A minibinder against a bacterial nucleotidyltransferase substrate-binding protein

An arginine stands on one helix of the target, a bacterial nucleotidyltransferase substrate-binding protein, with its charged tip right beside a nonpolar patch of leucine, alanine and phenylalanine. Our 80-residue binder lays its first and third helices across this surface. Every structure and outcome here is a model's prediction, and none has been tested at the bench.

Target sequence: MRKSEVVLKIQAFERALERLKEAVERAVDDLDKDGVIQRFEFTVELLWKTLKAVLEYHGVECYSPRNCIKEAFKANLIDDDEIIFDMLEDRNLSSHVYSKEMSEKIFERIKNVYLEYLERLDLRARL

Starting binder: QLSLREEMELLIELLRDEIAKSPSKRPRLQPYIDQLEFMLAEAAAAGGDDDDEDGAAYEQYMDAFLRIFNQADDVIDANQ

Here is the predicted structure of the unmutated complex.
Amino acid sequence: MRKSEVVLKIQAFERALERLKEAVERAVDDLDKDGVIQRFEFTVELLWKTLKAVLEYHGVECYSPRNCIKEAFKANLIDDDEIIFDMLEDRNLSSHVYSKEMSEKIFERIKNVYLEYLERLDLRARL
Amino acid sequence: QLSLREEMELLIELLRDEIAKSPSKRPRLQPYIDQLEFMLAEAAAAGGDDDDEDGAAYEQYMDAFLRIFNQADDVIDANQ
């Protein structure tokens, strides 16, 4: 995989993360929070695909979200695979459960836990 | 760091390269190329340029670009 292709994936992830952060900052009602959750789901999907691309650039193959996250942890691309596993679980919950209480809890974890961790990732440094 | 215009242009190039390697993917990938080219033309007509990469002319396409990127990436990563 060419370096320019990996850079494009990293930059797409970074843009998705920036848009997620903006949505969290502006969220006031349930419709806003649903928008945050949708952007979160998208950001998580781009995260594991970007980790996959960085791993493949270094000669490491992976083929599923969980496998790619484990390989990224082994390669020290990320320092905490459990928080990303929690993100994947919340993504799956948000697509299969329509409870307002569940959605509010997912929103609070995005706002207070996940966003802070995602902002600390520096995938460009690993190319 | 690439501007959004540069990202769209690079993605078009990558999609064309994938179609050349795997012509059977053309029906799935060509519509993404067409959408990206349309967005580039619309942004240019609205006065967008490199100096305004984060401005209104390109910002309106950010969500569309990211969706196209992710969907096309699934087709590119599909095993041959």
């Amino acid at each position: 995989m060419r370096k320019s292709e990996v850079v494009l994936k990293i930059q797409a992830f970074e843009r998705a993360l920036e848009r997620l952060k903006e949505a969290v900052e502006r969220a006031v009602d349930d419709l806003d929070k649903d928008g945050v959750i949708q952007r979160f789901e998208f950001t998580v999907e781009l995260l594991w695909k970007t980790l996959k691309a960085v791993l493949e650039y270094h000669g490491v193959e992976c083929y599923s979200p969980r496998n790619c996250i484990k390989e990224a942890f082994k390669a020290n691309l990320i320092d905490d695979d459990e928080i990303i596993f929690d993100m994947l679980e919340d993504r799956n919950l948000s697509s299969h459960v329509y409870s307002k209480e569940m959605s509010e809890k997912i929103f609070e974890r995005i706002k207070n836990v996940y966003l802070e961790y995602l902002e600390r990732l520096d995938l460009r440094a690993r190319l | 760091q690439l501007s959004l215009r540069e990202e769209m242009e690079l993605l078009i190039e990558l999609l064309r390269d994938e179609i050349a390697k795997s012509p059977s993917k053309r029906p799935r990938l060509q519509p993404y190329i067409d959408q990206l080219e349309f967005m580039l033309a619309e942004a240019a007509a609205a006065g967008g340029d490199d100096d305004d990469e984060d401005g209104a002319a390109y910002e309106q396409y950010m969500d569309a670009f990211l969706r196209i990127f992710n969907q096309a990436d699934d087709v590119i990563d599909a095993n041959q």

The arginine is target R15, and the patch comprises target L8, A12, A16, F42 and L46. Each design edits the running best, and its edits are carried forward only if it comes out ahead.

1. R67Q/D74P changes two residues in binder helix 3, where R67 grazes target F42 and D74 forms a salt bridge with target K49 while lying near the like-charged E45. In a word, the prediction is worse. Q67 still only grazes F42, P74 cannot make the bridge, and binder N70 loses its hydrogen bond to target E45. Proline also lacks the backbone NH a helix uses, so both the lost charge and helix strain are plausible costs.

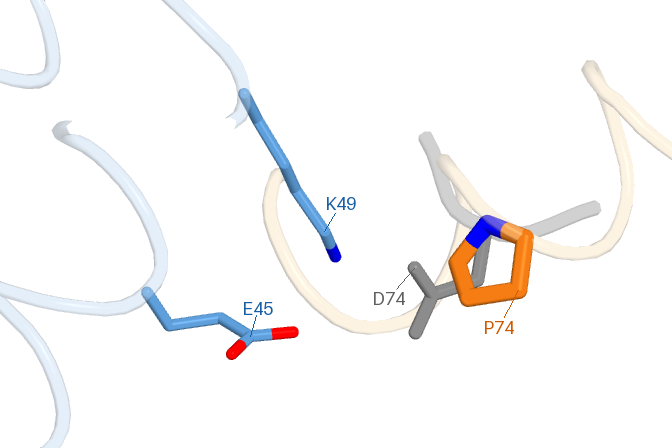
D74P beside target E45 and K49, with the old side chain gray, the new one orange and target residues blue. Dashes in these pictures mark polar contacts in a single prediction; a bond that most other predictions lack is treated as absent in the text.

2. L11V/E59W shortens a helix 1 leucine that brushes target L8 and replaces a helix 3 glutamate paired with target R19. Incorporating these edits is predicted to reduce affinity sharply. The model cannot place the binder with confidence, so there are no new contacts to read. Tryptophan gives up the charge pairing and valine is a poorer helix former; either could matter.

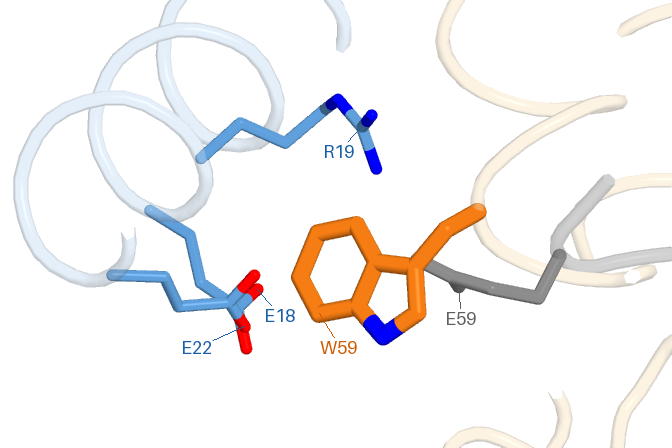
E59W overlaid on the earlier pose, near target E18, R19 and E22.

3. L2I/L66M alters L2, in the binder's opening loop, whose backbone hydrogen-bonds to target Q11 and R15, and L66, in helix 3, which rests against target A12, R15, A16 and F42. With this pair, predicted binding comes out far weaker than for the running best. No reliable pose emerges. Both swaps stay nonpolar, so I suspect shape matters, though I cannot say at which position.

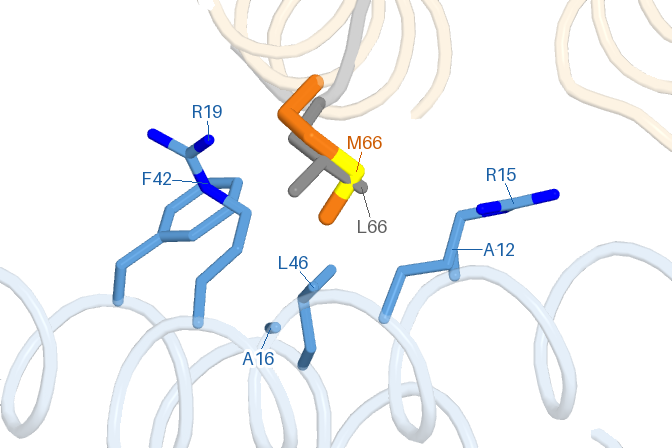
L66M among target A12, R15, A16, R19, F42 and L46.

4. Q1E/L11F changes the binder's first residue, which lies against target Q11, and enlarges the leucine at the edge of target L8. Owing to these edits, the modelled complex weakens. F11 now meets L8 properly, but E1 all but leaves Q11, and binder N70 trades its hydrogen bond to target E45 for a backbone one to K49. This mixed exchange offers no clear explanation.

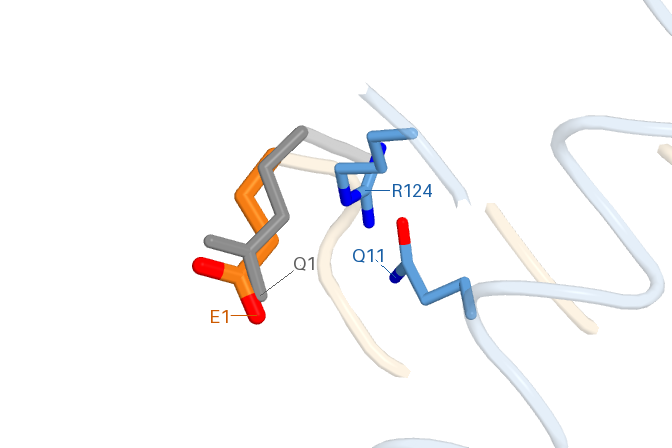
Q1E near target Q11 and R124.

5. L2M/L14I revisits the loop leucine, held through its backbone to target Q11 and R15, and changes a helix 1 leucine lying on target E5. If I had to sum up the prediction in a word, it'd be better, and this becomes the running best. M2 keeps the Q11 bond, drops the one to R15 and settles against target V7 and L8, while I14 stays on E5. Binder L10 also reaches target S4 and binder E13 pairs with target R2, although the bond from N70 to target E45 goes. Methionine's flexible reach onto nonpolar surface is a likely contributor, but the edits are not separated.

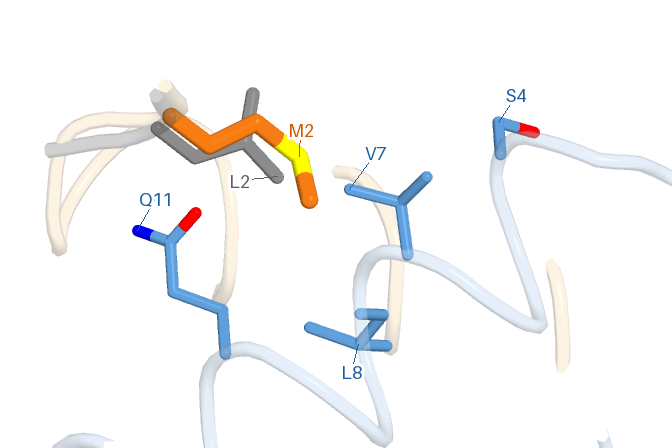
L2M alongside target S4, V7, L8 and Q11.

6. L11S/L66F puts a small polar residue where the binder skims target L8, and a ring where leucine meets target A12, R15 and F42. These edits are expected to cut affinity severely. The model finds no convincing placement. The ring may be too bulky for that spot, and serine may undermine the binder's own helical packing.

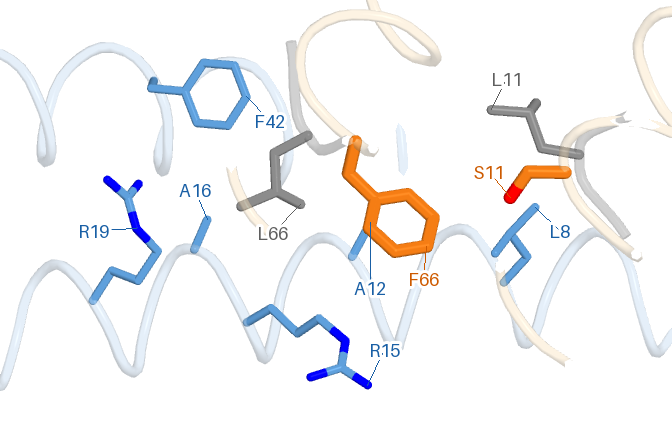
L66F/L11S overlaid on the earlier pose, with target L8, A12, R15, A16, R19 and F42.

7. E7Q/L11Y again changes the leucine near target L8, along with E7 in helix 1, which lies against target L8, Q11 and R15, hydrogen-bonding to Q11 and forming a salt bridge with R15. Computed binding comes out much weaker than for the running best. Q7 loses Q11 and holds R15 with a neutral hydrogen bond, and binder E13 lets go of target R2. New contacts, including Y11 on L8 and binder D63 with target R39, do not compensate. I infer that R15 prefers a negative partner, though tyrosine may share the blame.

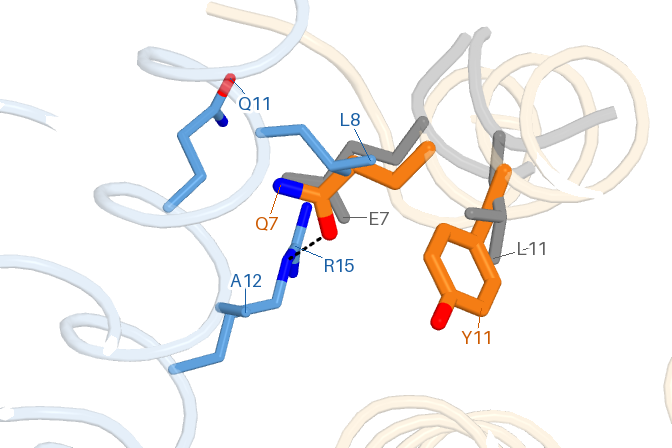
E7Q/L11Y facing target L8, Q11, A12 and R15.

8. L66K/D74Y replaces the leucine seated on target A12, R15 and F42 and the aspartate paired with target K49. With these edits, the predicted complex weakens drastically. Its pose is too uncertain to interpret. Lysine would bring positive charge to a nonpolar patch beside R15, and tyrosine cannot make the K49 bridge, so both are suspects.

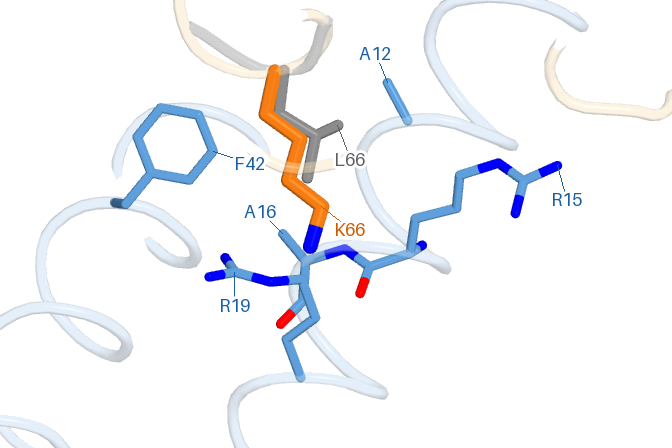
L66K overlaid on the earlier pose, among target A12, R15, A16, R19 and F42.

9. S3D/E7K adds an acid at a loop serine that only skirts target Q11 and R15, and reverses the charge of the glutamate that grips both. The short verdict from the model is much worse. It yields no trustworthy pose. K7 would face R15 with a like charge, and an aspartate at position 3 appears unable to stand in for the glutamate.

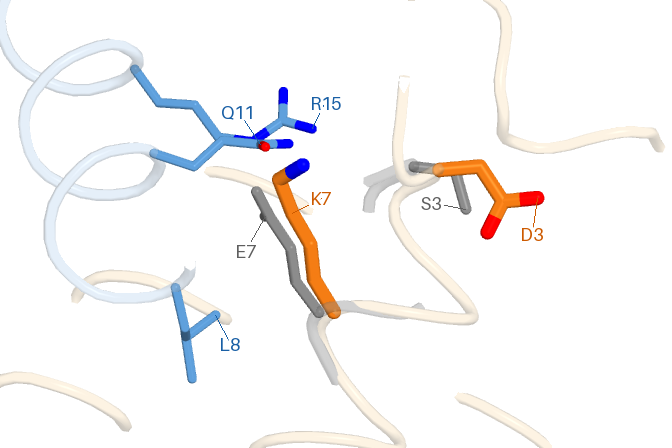
E7K/S3D overlaid on the earlier pose, near target L8, Q11 and R15.

10. M2L/Q35K restores leucine where methionine covers target V7 and L8, and changes a helix 2 glutamine with no lasting target contact. Incorporating the pair is predicted to reduce affinity. L2 regains its backbone bond to target R15 but gives up the V7 and L8 packing, and binder E13 loses target R2. Since K35 also stays clear of the target, this points toward methionine being useful, although an indirect effect of lysine remains possible.

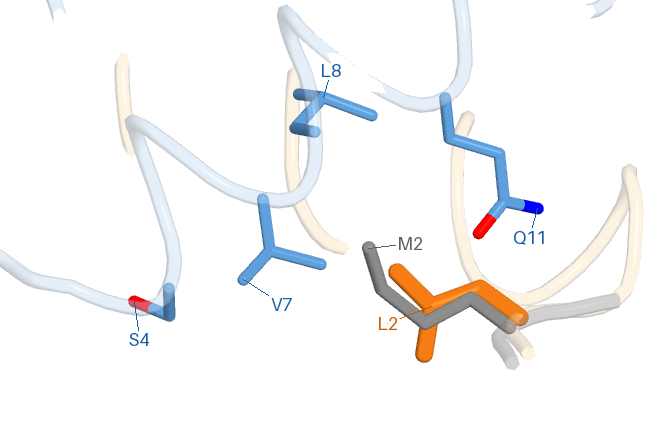
M2L beside target S4, V7, L8 and Q11.

11. L11A/F69E trims the leucine bordering target L8 and replaces F69 in helix 3, whose ring spans target L8, K9, A12 and L46. With these edits, modelled binding falls far below that of the running best. A11 still just brushes L8, and E69 retains only L8. A carboxylate probably suits this mostly nonpolar surface poorly, despite K9 nearby, while alanine may add a cost within the binder.

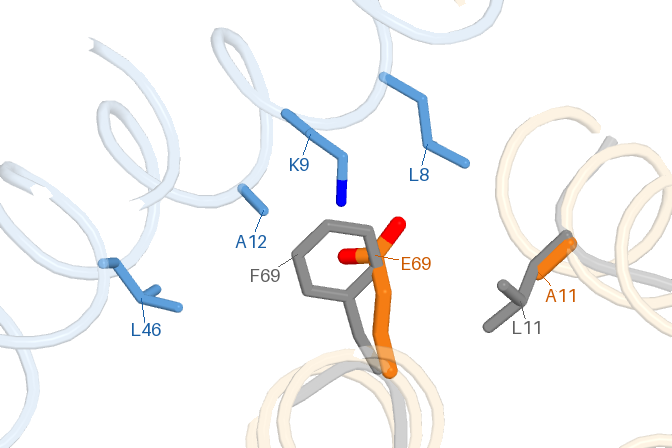
F69E/L11A against target L8, K9, A12 and L46.

12. E7Y/L11F puts aromatic rings in place of the glutamate bound to target Q11 and R15 and the leucine beside target L8. Owing to these edits, the computed complex weakens greatly. No dependable pose results. Glutamine, lysine and tyrosine at position 7 all remove the negative charge, and all accompany large losses, which supports a role for the R15 salt bridge.

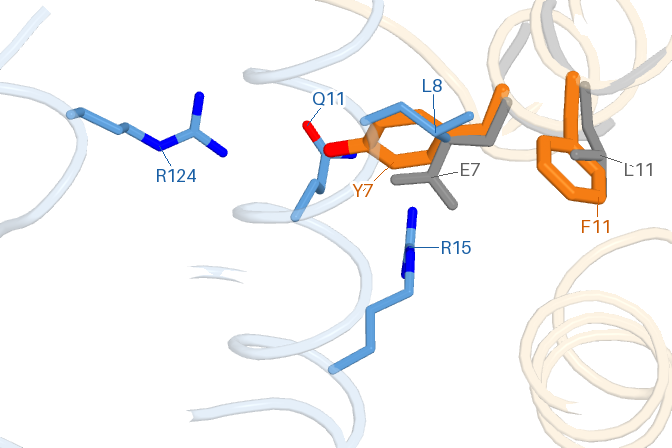
E7Y/L11F overlaid on the earlier pose, with target L8, Q11, R15 and R124.

13. M62I/D77R changes two helix 3 residues, a methionine lying on target R15 and an aspartate that scarcely reaches target K52. Summed up in a word, the prediction is better, and this is the new running best. I62 rests on target R19, while R77 lies along K52 and forms a salt bridge with target E56, despite the positive K9 and K52 close by. Binder D63 also picks up target R39, L66 reaches target A16, and M2 leans on target Q11. Arginine's reach may extend the interface while isoleucine reseats the helix, but neither can claim the gain alone.

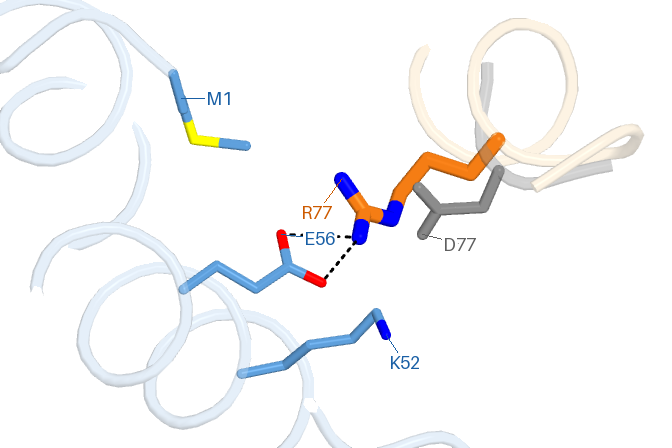
D77R near target M1, K52 and E56.

14. E59P/N70K replaces E59, now only fleetingly in touch with target R19, and N70 in helix 3, which sits on target F42 and L46 and, in the current model, hydrogen-bonds to E45 and K49. Incorporating both is expected to reduce affinity steeply. The binder has no well-defined placement. Proline could distort the helix, or lysine could upset the polar network.

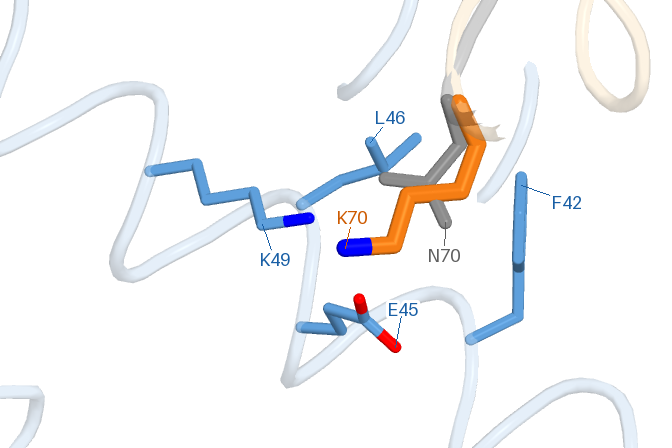
N70K overlaid on the earlier pose, among target F42, E45, L46 and K49.

15. D17E/N70K lengthens the helix 1 aspartate paired with target R2 and again replaces the asparagine between target E45 and K49. Predicted binding comes out about equal to the running best, which stays in place. E17 keeps the R2 bridge but approaches target E5, while K70 keeps F42 and L46 and pairs with E45, close to the like-charged K49. Attractions and repulsions may roughly cancel. Lysine is tolerable here, which shifts suspicion for design 14 toward proline.

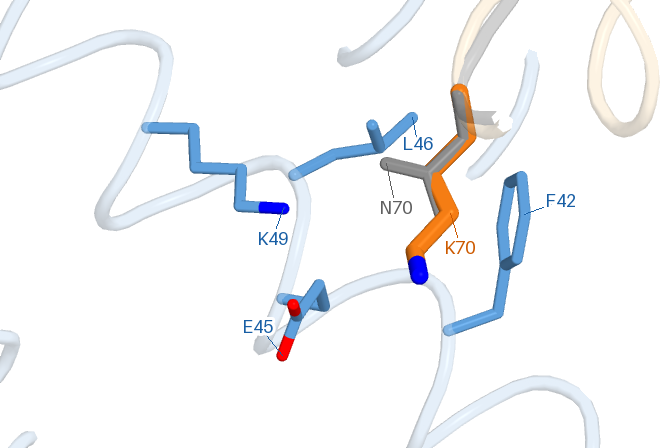
N70K with target F42, E45, L46 and K49.

16. Q1S/E59P changes two residues with only glancing contacts, Q1 with target Q11 and R124, and E59 with target R19. With these edits, the modelled complex weakens. S1 and P59 touch the same residues just as lightly, so contacts do not explain the loss. Proline's effect on helix 3 is my best guess.

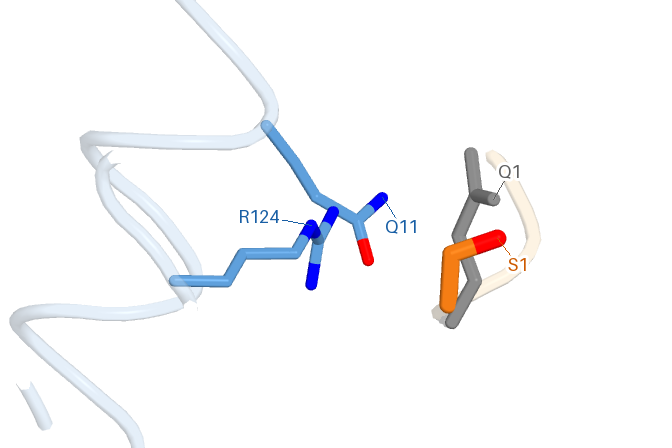
Q1S near target Q11 and R124.

17. M8I/E59P combines a change at helix 1 methionine M8, which has no persistent target contact, with proline at the fringe of target R19. In brief, the prediction is far worse. The model cannot settle on a pose. All three designs carrying P59 lose ground, by differing amounts, so I suspect damage to the binder's fold that the accompanying edit can compound.

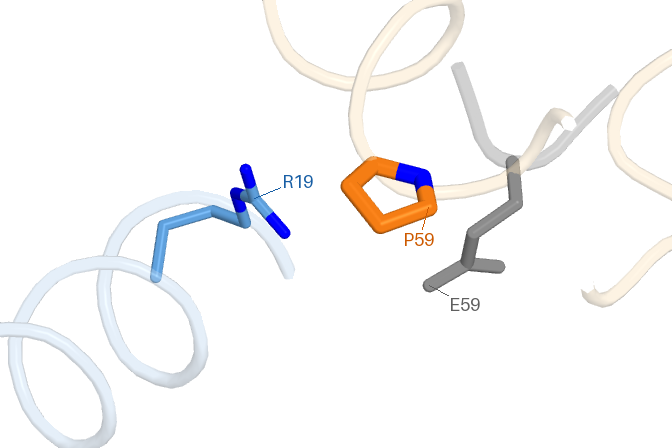
E59P overlaid on the earlier pose, beside target R19.

18. F69V/R77H shrinks the ring covering target L8, K9, A12 and L46 and replaces the arginine that lies on target K52 and pairs with E56. These edits are predicted to leave affinity essentially unaltered, and are not kept. V69 holds only L8 and A12, and H77 keeps K52 while shedding both the bridge and the like-charge encounters. Binder N70 and D73 gain contacts with target K49, while E7 loses target L8 and N70 loses E45. Set against design 11, this suggests that nonpolar character matters more than size at position 69.

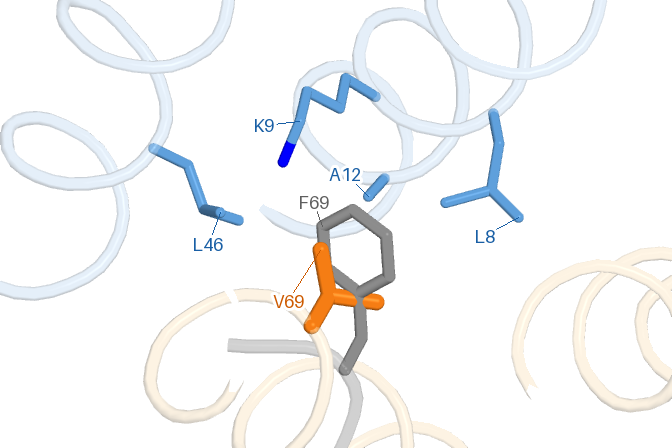
F69V facing target L8, K9, A12 and L46.

19. L4V/R77I shortens a helix 1 leucine resting on target R15 and makes the residue by target K52 and E56 nonpolar. With this pair, computed binding comes out weaker than for the running best. V4 hardly reaches R15, and I77 moves onto target K49. Binder D63 leans on target R19 but loses its bridge to R39, and N70 loses its bond to target E45. Histidine also lacked the E56 bridge without a net penalty, so poorer cover of R15, or a nonpolar group amid charges, seems the likelier cause.

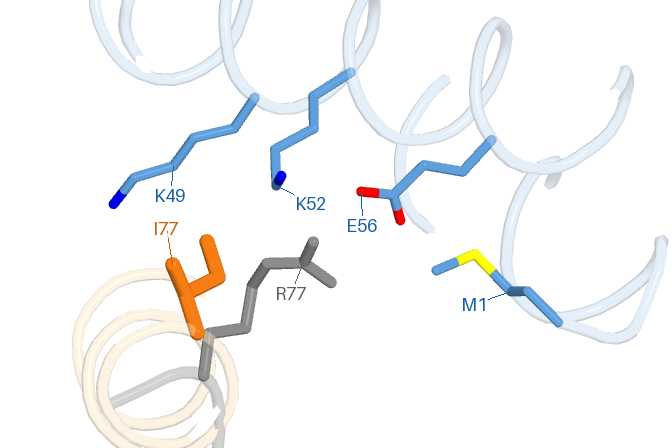
R77I near target M1, K49, K52 and E56.

The best design overall is design 13, carrying L2M/L14I/M62I/D77R. Its predicted binding is far better than that of the start, and its interface is modelled with confidence.

Final binder: QMSLREEMELLIEILRDEIAKSPSKRPRLQPYIDQLEFMLAEAAAAGGDDDDEDGAAYEQYIDAFLRIFNQADDVIRANQ

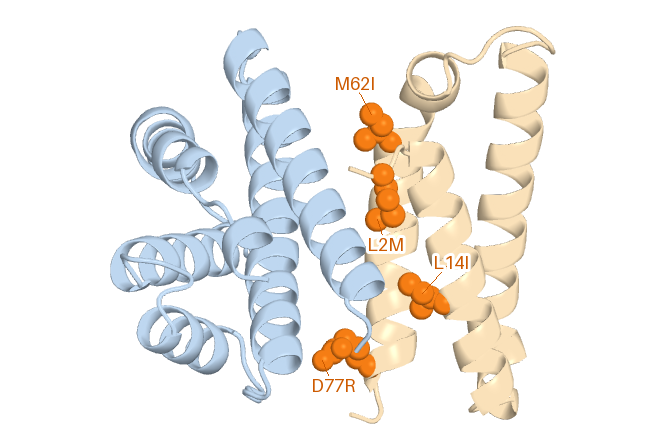
The whole final complex, with the target pale blue, the binder pale orange and side chains that differ from the start as orange spheres.

Because edits always came in pairs, the lessons for individual positions are inferences. At the center, the predictions favor glutamate at binder position 7 against target R15 and Q11, leucine at 66 on target A12, A16 and F42, and a nonpolar residue at 69 over target L8 and A12. Methionine at 2 covers target V7 and L8, and leucine at 4 flanks R15.

Around the rim, the favored design sets binder acids against target bases: E13 and D17 with R2, D63 with R19 and R39, D73 with K9, and D74 with K49. It has isoleucine at 14 and 62, and arginine at 77 reaching target E56. There appears to be latitude for glutamate at 17, lysine at 70 and histidine at 77.

The predictions argue against removing the negative charge at 7, putting a charge at 66 or 69, or introducing proline into helix 3. They also favor leaving leucine at 66, where even nonpolar replacements fared badly, and at 11, which hardly touches the target but may support the binder's fold.